# Designing a nanobody against a DUF1273 family protein

The target, a DUF1273 family protein from Actinomycetes: MEHVPPWGRVACTGHRPQHLPTGSQQWLFGEFIRIAVRLREEYGTTIALSGGAAGADLLWAEAAQEAGLTTWLYLPCPDLDARWTRPWRNRLAAAVDGAGRVVMLGTRYCVQLLHERNARLVADSEAVVAAHDPCHRSGGSLSTMRRAWDQHRPILRVDVRNRRTTFVTRRP

The starting nanobody, numbered sequentially along its chain: DVQLVESGGGLVQPGGSLRLSCAASESIFRSNLLAWYRQGPGEQRELVAVILKDGSTVYADSVKGRFTISRDNAKNMVYLLMSNLRPEDTAVYYCNRFNIEPWGQGTQVTVSS

Here is the predicted structure of the unmutated complex.
């Protein structure tokens, strides 16, 4: 007997590549696959939301697709990848091509669009996976985690430094 | 196979207009997003205009109000109508789904008096 959980849509927040511990990306990808499969099988999740940023956001989108979830990408602006390395630009392009939905928030980089993108991710999701190094005390991922907390979204905390996942949830 | 054929570029005076065309394979045309990019001498390719599957459009600030992206689903064509052209619009223009290989040959737009 299957219960239909409230977590149909799950968003990700997390660090850019330069803030992920050296060598952690392969582990994080595997962990994201494990999480996505569990969400699909146990929480009725069908849709993974990603902000499209290099690092955790794209790893989540890629892993969710591998796990059979539909991805929705929320891009802050058309030129978000202008200063990225070519491998990350290629991964964004592939993620866009494979997405079930793309939302474009604005037209050119500015902090307000990043905030709007993050607000939409939280608003459109029932839970948030946060890939975070506890030693980093600031940044957009922390702000998004706080937003999810304030809006009573369950948070699956993925500690990329200690390689551990902790459910910090307020399940109804 | 990805196939993209850009056309419609040329030499034009400042203030002039051009309409670029892109013939795209059916697989490209069914993408979530179709876009025009441009690349000036010694610069990285930059996104100019986007048209999403639902018909909504997004433009780079440098071209807002001057450029219009559109699509013809019956012909698998994407267009870029450029008006009030400036010397800084000089570039090779490419269409693509979203910054993904391979790219077409592009079409050169040169704005010069």
């Amino acid at each position: 007997m299957e219960h239909v959980p409230p977590w149909g849509r799950v968003a990700c927040t997390g660090h850019r590549p330069q803030h992920l511990p050296t060598g952690s990306q392969q582990w994080l990808f595997g962990e994201f696959i494990r999480i996505a499969v569990r969400l699909r099988e146990e929480y009725g999740t069908t849709i993974a939301l990603s902000g499209g940023a290099a690092g955790a956001d794209l790893l989540w989108a890629e892993a969710a697709q591998e796990a059979g979830l539909t991805t929705w990408l929320y891009l802050p602006c058309p030129d978000l990848d202008a200063r990225w390395t070519r491998p990350w630009r290629n991964r964004l392009a592939a993620a866009v091509d494979g997405a079930g939905r793309v939302v474009m928030l604005g037209t050119r980089y500015c902090v307000q669009l990043l905030h709007e993108r993050n607000a939409r991710l939280v608003a459109d999701s029932e839970a948030v996976v946060a890939a975070h190094d506890p030693c980093h005390r600031s940044g957009g991922s922390l702000s998004t985690m706080r937003r999810a907390w304030d809006q009573h979204r369950p948070i699956l905390r993925v500690d990329v430094r200690n390689r551990r996942t902790t459910f910090v949830t307020r399940r109804p | 196979d990805v196939q993209l054929v850009e056309s419609g570029g040329g030499l034009v005076q400042p203030g002039g207009s051009l309409r670029l065309s892109c013939a795209a394979s059916e697989s490209i045309f069914r993408s979530n997003l179709l876009a025009w990019y441009r690349q000036g001498p010694g610069e990285q390719r930059e996104l100019v205009a986007v048209i999403l599957k639902d018909g909504s459009t997004v433009y780079a600030d440098s071209v807002k109000g001057r450029f219009t992206i559109s699509r013809d689903n019956a012909k698998n064509m994407v267009y870029l109508l450029m008006s009030n052209l400036r010397p800084e619009d000089t570039a090779v223009y490419y269409c693509n789904r979203f910054n993904i290989e391979p790219w077409g040959q592009g079409t050169q737009v040169t704005v010069s008096s």

All structures and binding outcomes here are predicted from computer models rather than measured.

## Leucine 33 to aspartate, tyrosine 59 to glutamate, asparagine 99 to arginine

The binder's Leu33 (CDR1) rests on target Val96, Tyr59 (CDR2) grazes Thr107, and Asn99 (CDR3) brushes Asp81, Arg89 and Ala93. Should this design be considered a gain-of-binding variant?

Result: No, predicted binding drops sharply, and no reliable complex emerges. Charge beside Val96 may be costly, but the three mutations cannot be separated.

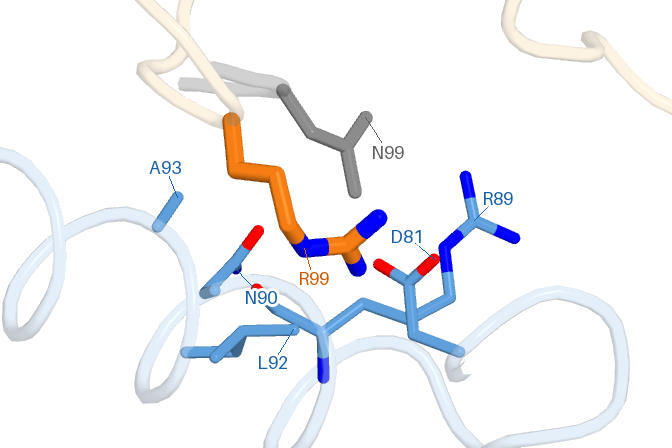
Asparagine 99 to arginine, overlaid on the parent pose near target Asp81, Arg89 and Ala93 (old side chain gray, new orange, target blue). Each close-up shows one of several predicted models, with close polar atoms joined by dashes; the text goes by what most predictions agree on, which may be fewer bonds.

## Phenylalanine 98 to leucine

Phe98 (CDR3) lies against Leu92, Ala93 and Val96 of a target helix. What happens to affinity?

Result: Predicted affinity rises, and this becomes the parent sequence. Leucine keeps Leu92 and Ala93 but loses Val96, so contacts alone do not explain the gain.

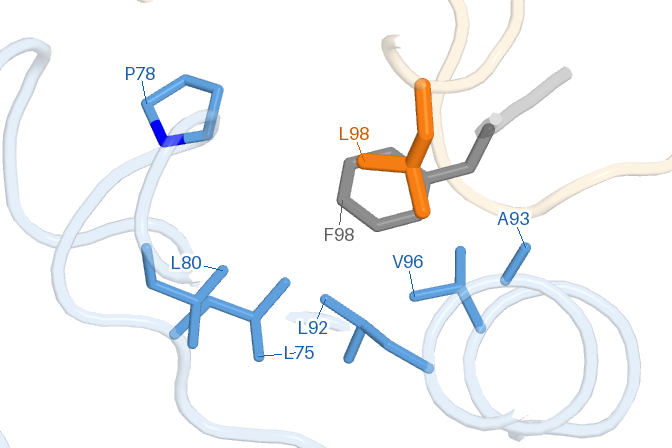
Phenylalanine 98 to leucine, near target Leu92, Ala93 and Val96.

## Phenylalanine 29 to alanine, leucine 98 to valine, asparagine 99 to phenylalanine

Phe29 (CDR1) has no stable contact, Leu98 meets target Leu92 and Ala93, and Asn99 skims Arg89. Does this design bind less well than the parent sequence?

Result: No, it is predicted to bind better, and all three mutations carry forward. Ala29 stays clear of the target, Val98 meets Pro78, and Phe99 nestles against Leu75, Pro78, Asp81, Leu92, Ala93 and Val96. Binder Glu101 gains a salt bridge to Arg86, while Ser31 loses its hydrogen bond to Asp97. Filling a largely hydrophobic pocket probably helps, though no mutation is isolated.

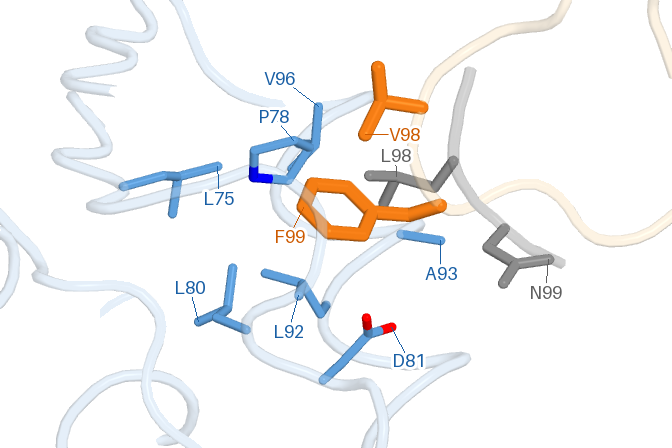
Asparagine 99 to phenylalanine and leucine 98 to valine, near target Leu75, Pro78 and Leu92.

## Asparagine 32 to tyrosine, leucine 52 to phenylalanine, phenylalanine 99 to tyrosine

Asn32 (CDR1) hydrogen-bonds to the target backbone at Val96 and Ala99, Leu52 (CDR2) touches Val103, and Phe99 fills the pocket. Would you expect these mutations to loosen the binder's hold?

Result: Yes, the modelled hold loosens greatly, leaving no dependable pose. Three larger side chains may crowd the interface.

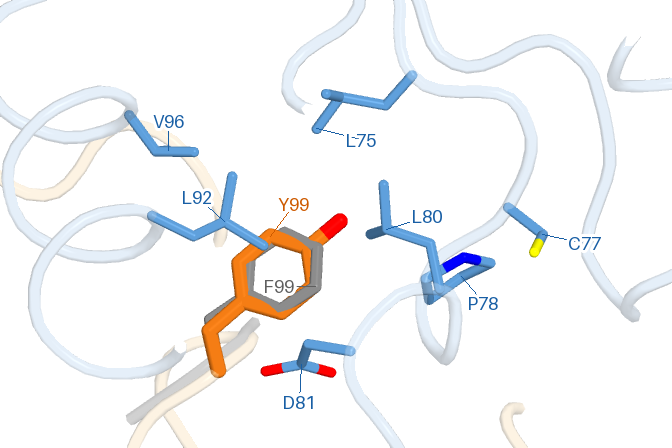
Phenylalanine 99 to tyrosine, near target Leu75, Pro78 and Leu92.

## Leucine 33 to phenylalanine, phenylalanine 99 to tryptophan, isoleucine 100 to proline

Leu33 now contacts target Val96, Val102 and Met104, Phe99 occupies the pocket, and Ile100 (CDR3) grazes Ala93. Is this combination affinity-enhancing or affinity-reducing?

Result: It is expected to be strongly reducing, and its placement is uncertain. The bigger rings may not fit, or proline may distort CDR3.

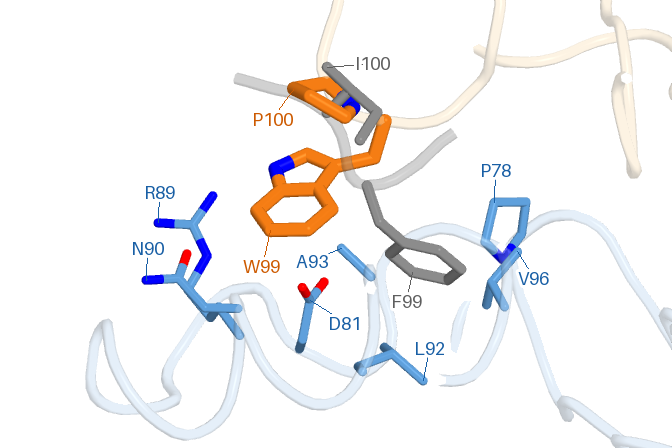
Phenylalanine 99 to tryptophan and isoleucine 100 to proline, near target Pro78, Leu92 and Ala93.

## Leucine 52 to glutamine, phenylalanine 99 to leucine

Leu52 leans on target Val103, and Phe99 spans the pocket. How does this pair look for binding?

Result: Poor; predicted binding deteriorates greatly. Gln52 keeps Val103 and adds a hydrogen bond to Met104's backbone, but Leu99 reaches only Leu92 and Ala93. Binder Leu33 and Val58 also lose some packing. An underfilled pocket is a plausible cause.

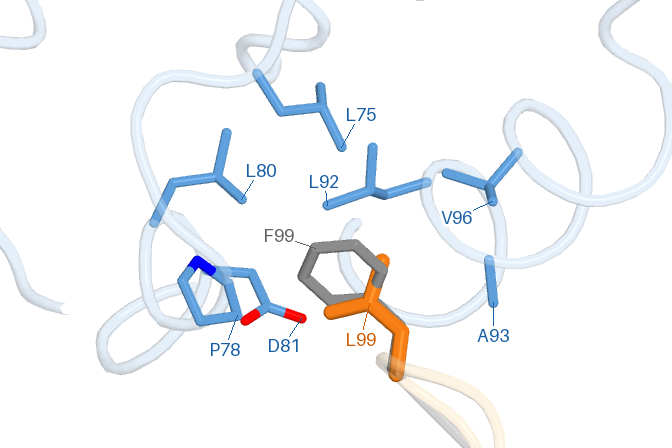
Phenylalanine 99 to leucine, near target Pro78, Leu92 and Ala93.

## Leucine 33 to arginine

Leu33 covers target Val96, Val102 and Met104. Is this a gain-of-binding mutation?

Result: No, the predicted loss is large, with no trustworthy pose. This mutation stands alone, and suggests that the nonpolar patch accommodates a long, charged side chain badly.

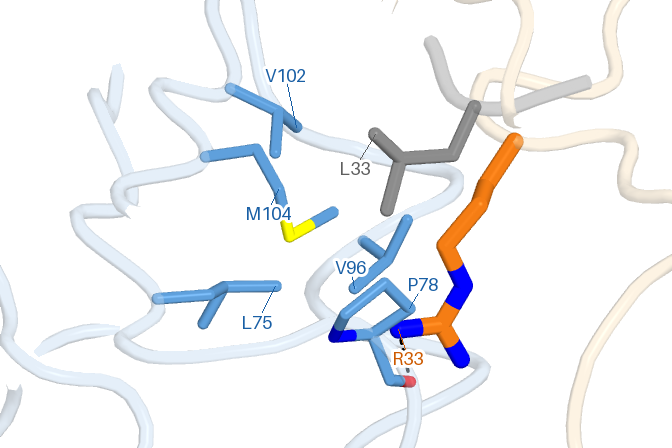
Leucine 33 to arginine, near target Val96, Val102 and Met104.

## Leucine 52 to alanine, valine 58 to asparagine, phenylalanine 99 to arginine

Leu52 touches target Val103, Val58 (CDR2) lies along Met104, Gly106 and Thr107, and Phe99 holds the pocket. What happens to affinity?

Result: Predicted affinity falls steeply. Ala52 only brushes Val102, while Asn58 hydrogen-bonds to the Met104 and Leu105 backbone. Arg99 bonds to Pro78's backbone and pairs with Asp81, but packs only against Leu92. Binder Asp54 gains a salt bridge to Arg101, and Glu101 loses those to Arg86 and Arg89. The new polar contacts apparently cannot offset the losses.

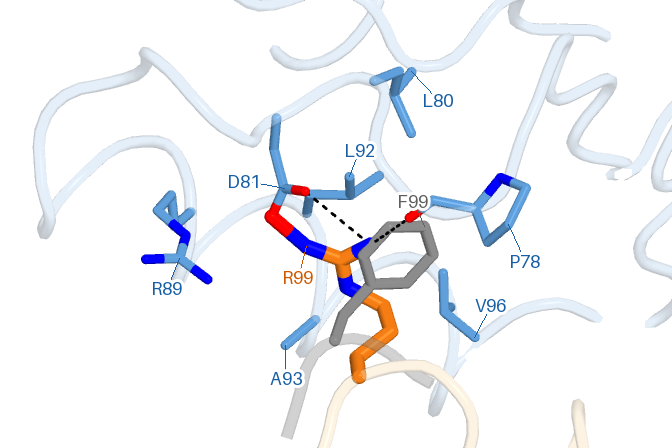
Phenylalanine 99 to arginine, near target Pro78, Asp81 and Leu92.

## Valine 58 to tyrosine, arginine 97 to serine, phenylalanine 99 to serine

Val58 contacts target Met104, Gly106 and Thr107, Arg97 (CDR3) skims target Asp97, and Phe99 sits in the pocket. Does this design bind less well than the parent sequence?

Result: Yes, far less well in the prediction, which settles on no clear pose. Serine probably leaves the pocket empty, though the other mutations may contribute.

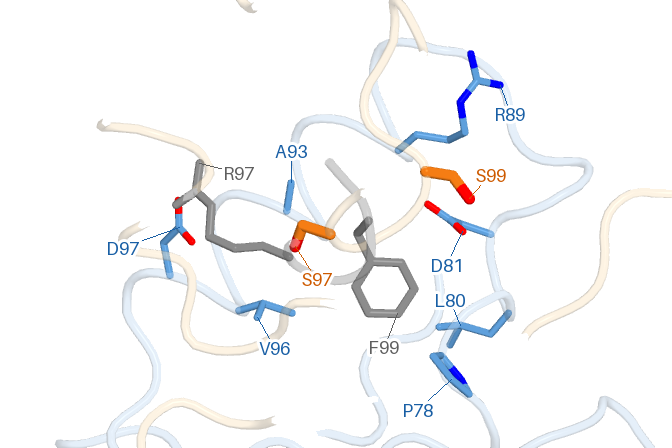
Phenylalanine 99 to serine and arginine 97 to serine, near target Pro78, Val96 and Asp97.

## Asparagine 32 to arginine, tyrosine 59 to phenylalanine

Asn32 bonds to the backbone of target Val96 and Ala99, and Tyr59 grazes Thr107. Would you expect the hold to loosen?

Result: Yes, the computed hold is much weaker and the pose unreliable. Arginine may be too long to reproduce asparagine's bonds, while position 59 loses only a hydroxyl.

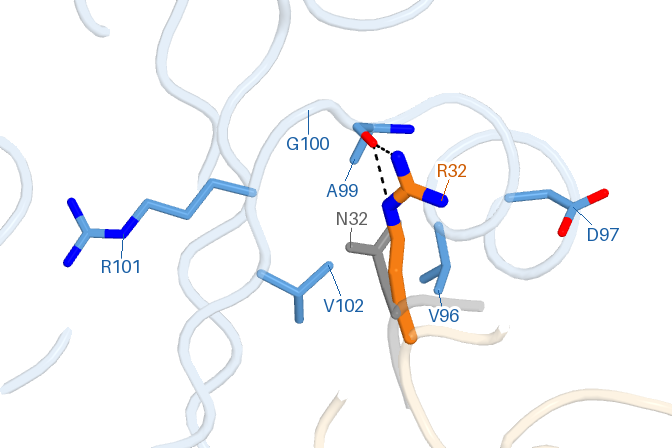
Asparagine 32 to arginine, near target Val96, Ala99 and Val102.

## Asparagine 32 to aspartate

Besides its two backbone bonds, Asn32 touches target Val102. Is this mutation affinity-enhancing or affinity-reducing?

Result: It is expected to be reducing. Asp32 keeps Val102 but loses both bonds. Although similar in shape, aspartate lacks the amide hydrogens that asparagine probably donates to backbone carbonyls.

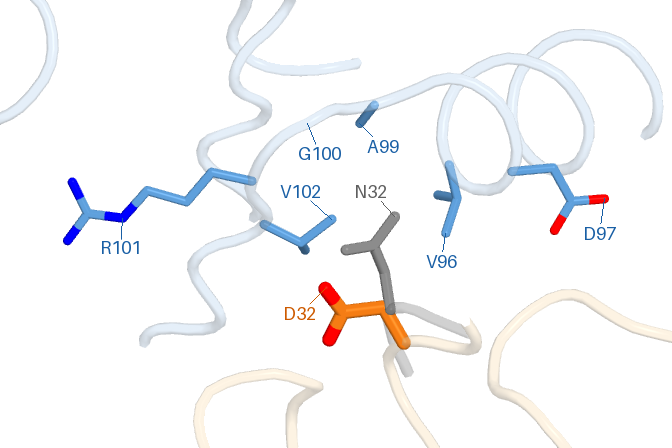
Asparagine 32 to aspartate, near target Val96, Ala99 and Val102.

## Valine 58 to asparagine, phenylalanine 99 to asparagine

Val58 rests on target Met104, Gly106 and Thr107, and Phe99 in the pocket. How does this design look for binding?

Result: Poor; predicted binding is far weaker, without a credible pose. Both mutations trade nonpolar surface for an amide, probably sacrificing packing.

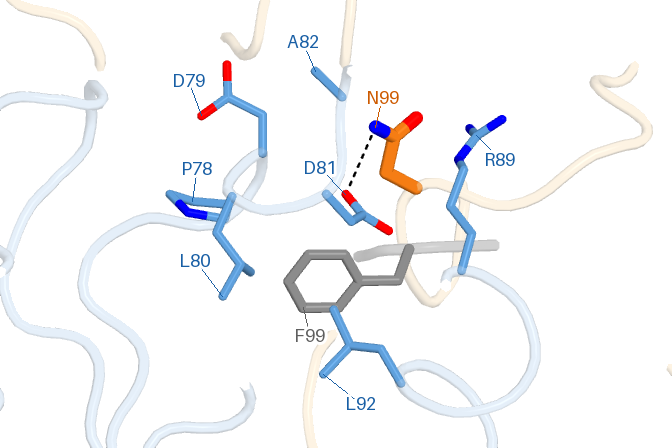
Phenylalanine 99 to asparagine, near target Pro78, Asp81 and Leu92.

## Lysine 53 to tyrosine, tyrosine 59 to tryptophan, phenylalanine 99 to asparagine

Lys53 (CDR2) brushes target Gly100, Tyr59 brushes Thr107, and Phe99 fills the pocket. Is this a gain-of-binding variant?

Result: No, predicted binding falls heavily and the pose is unresolved. Removing Phe99, shared with the previous design, is the likeliest cause.

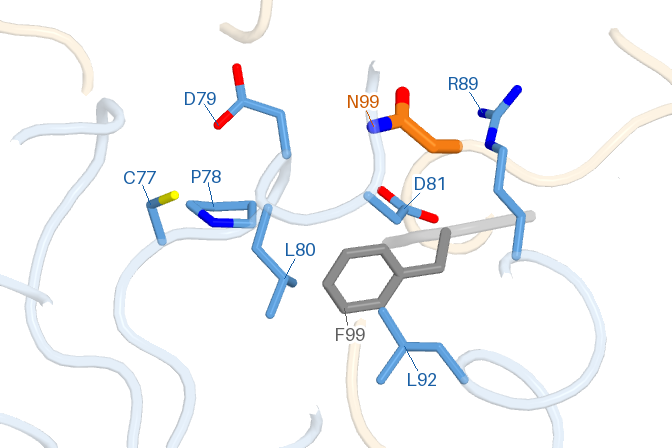
Phenylalanine 99 to asparagine, near target Pro78, Leu80 and Leu92.

## Leucine 52 to asparagine, isoleucine 100 to arginine

Leu52 meets Val103 on a target strand, and Ile100 hardly reaches Ala93. What happens to affinity?

Result: Predicted affinity rises, giving a new parent sequence. Asn52 hydrogen-bonds to Val102's backbone, while Arg100 touches Ala93 and forms a salt bridge with Asp97. Binder Lys53 gains a bond to Ala99's backbone, though Asn32 loses its Val96 bond and Val58 some packing. Either mutation could help, since each finds a complementary polar partner.

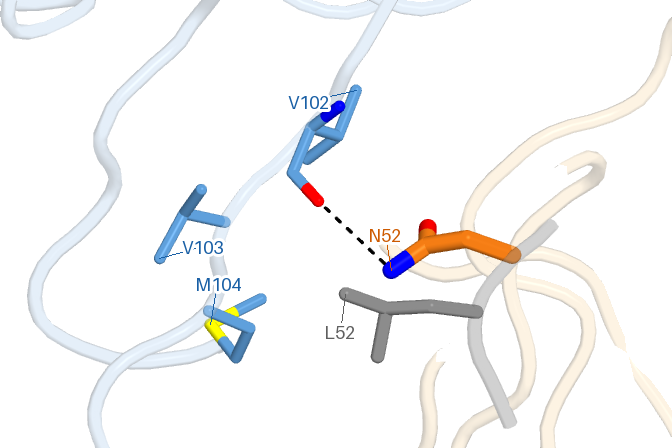
Leucine 52 to asparagine, near target Val102, Val103 and Met104.

## Serine 31 to valine, serine 56 to glutamate

Neither Ser31 (CDR1) nor Ser56 (CDR2) contacts the target consistently. Does this design bind less well than the parent sequence?

Result: No, it is predicted to bind better and becomes the parent sequence. Val31 makes no lasting contact, but Glu56 pairs with target Arg101. Binder Asn32 regains its Val96 bond, Lys53's bond shifts to Gly100, and Val50 replaces Val58 against Met104. The salt bridge is the likelier contributor, though it is not tested alone.

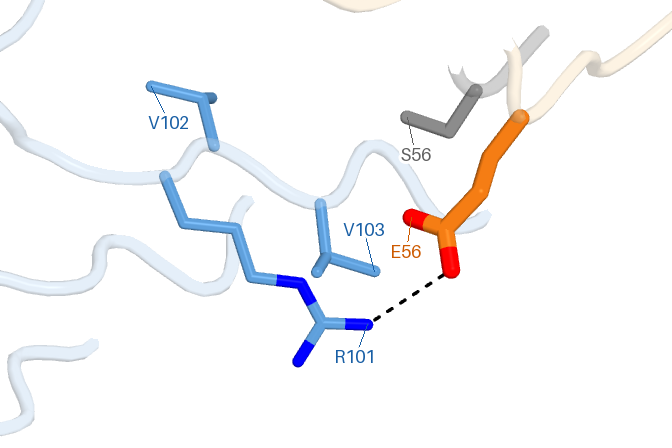
Serine 56 to glutamate, near target Arg101, Val102 and Val103.

## Leucine 33 to arginine, valine 58 to glutamate

Leu33 contacts target Val102 and Met104, and Val58 contacts Leu105 and Gly106. Would you expect these mutations to loosen the hold?

Result: Yes, the modelled hold weakens drastically, with no convincing pose. Arg33 was already costly alone, so Glu58's effect is unclear.

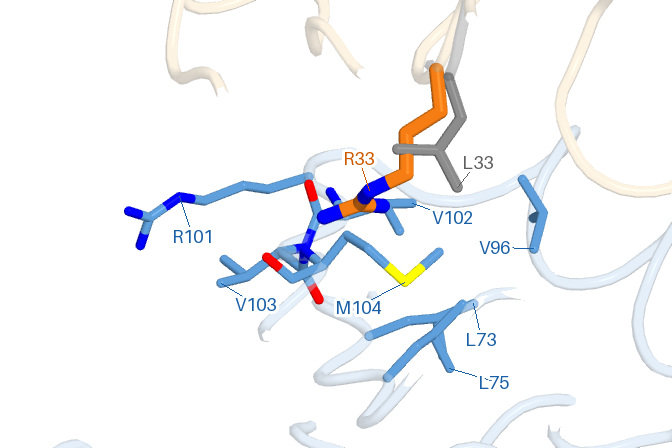
Leucine 33 to arginine, overlaid on the parent pose near target Val96, Val102 and Met104.

## The final design

The best design carries Ala29, Val31, Asn52, Glu56, Val98, Phe99 and Arg100. It is predicted to bind far better than the start, with a confidently modelled interface.

Its sequence: DVQLVESGGGLVQPGGSLRLSCAASESIARVNLLAWYRQGPGEQRELVAVINKDGETVYADSVKGRFTISRDNAKNMVYLLMSNLRPEDTAVYYCNRVFREPWGQGTQVTVSS

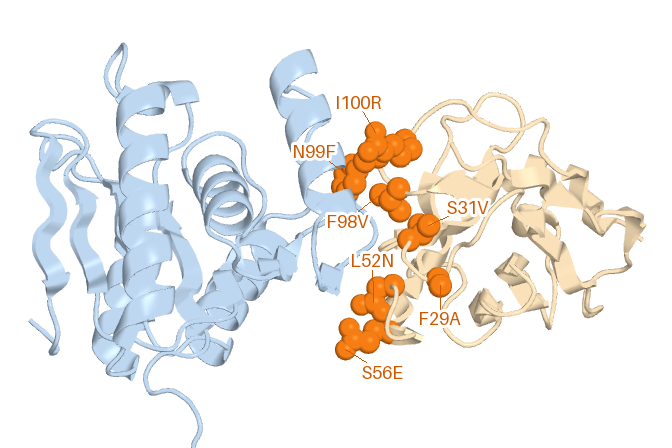
The final complex, with target pale blue, binder pale orange and mutated side chains as orange spheres.

## What this target wants

The predictions favor phenylalanine at binder position 99, in the pocket lined by target Leu75, Pro78, Leu92, Ala93 and Val96, with a smaller aliphatic residue at 98. Every design replacing Phe99 fares far worse, although each carries other mutations. They also favor leucine at 33 against target Val102 and Met104, and asparagine at 32 for the Val96 and Ala99 backbone.

Around this core, the favored pattern is matched polar chemistry: binder Asn52 and Lys53 bond to the target backbone, Asp54 and Glu56 pair with target Arg101, and Arg97 and Arg100 pair with target Asp97. The predictions argue against charge at 32 or 33, and against giving up the pocket's hydrophobic packing for extra polar bonds.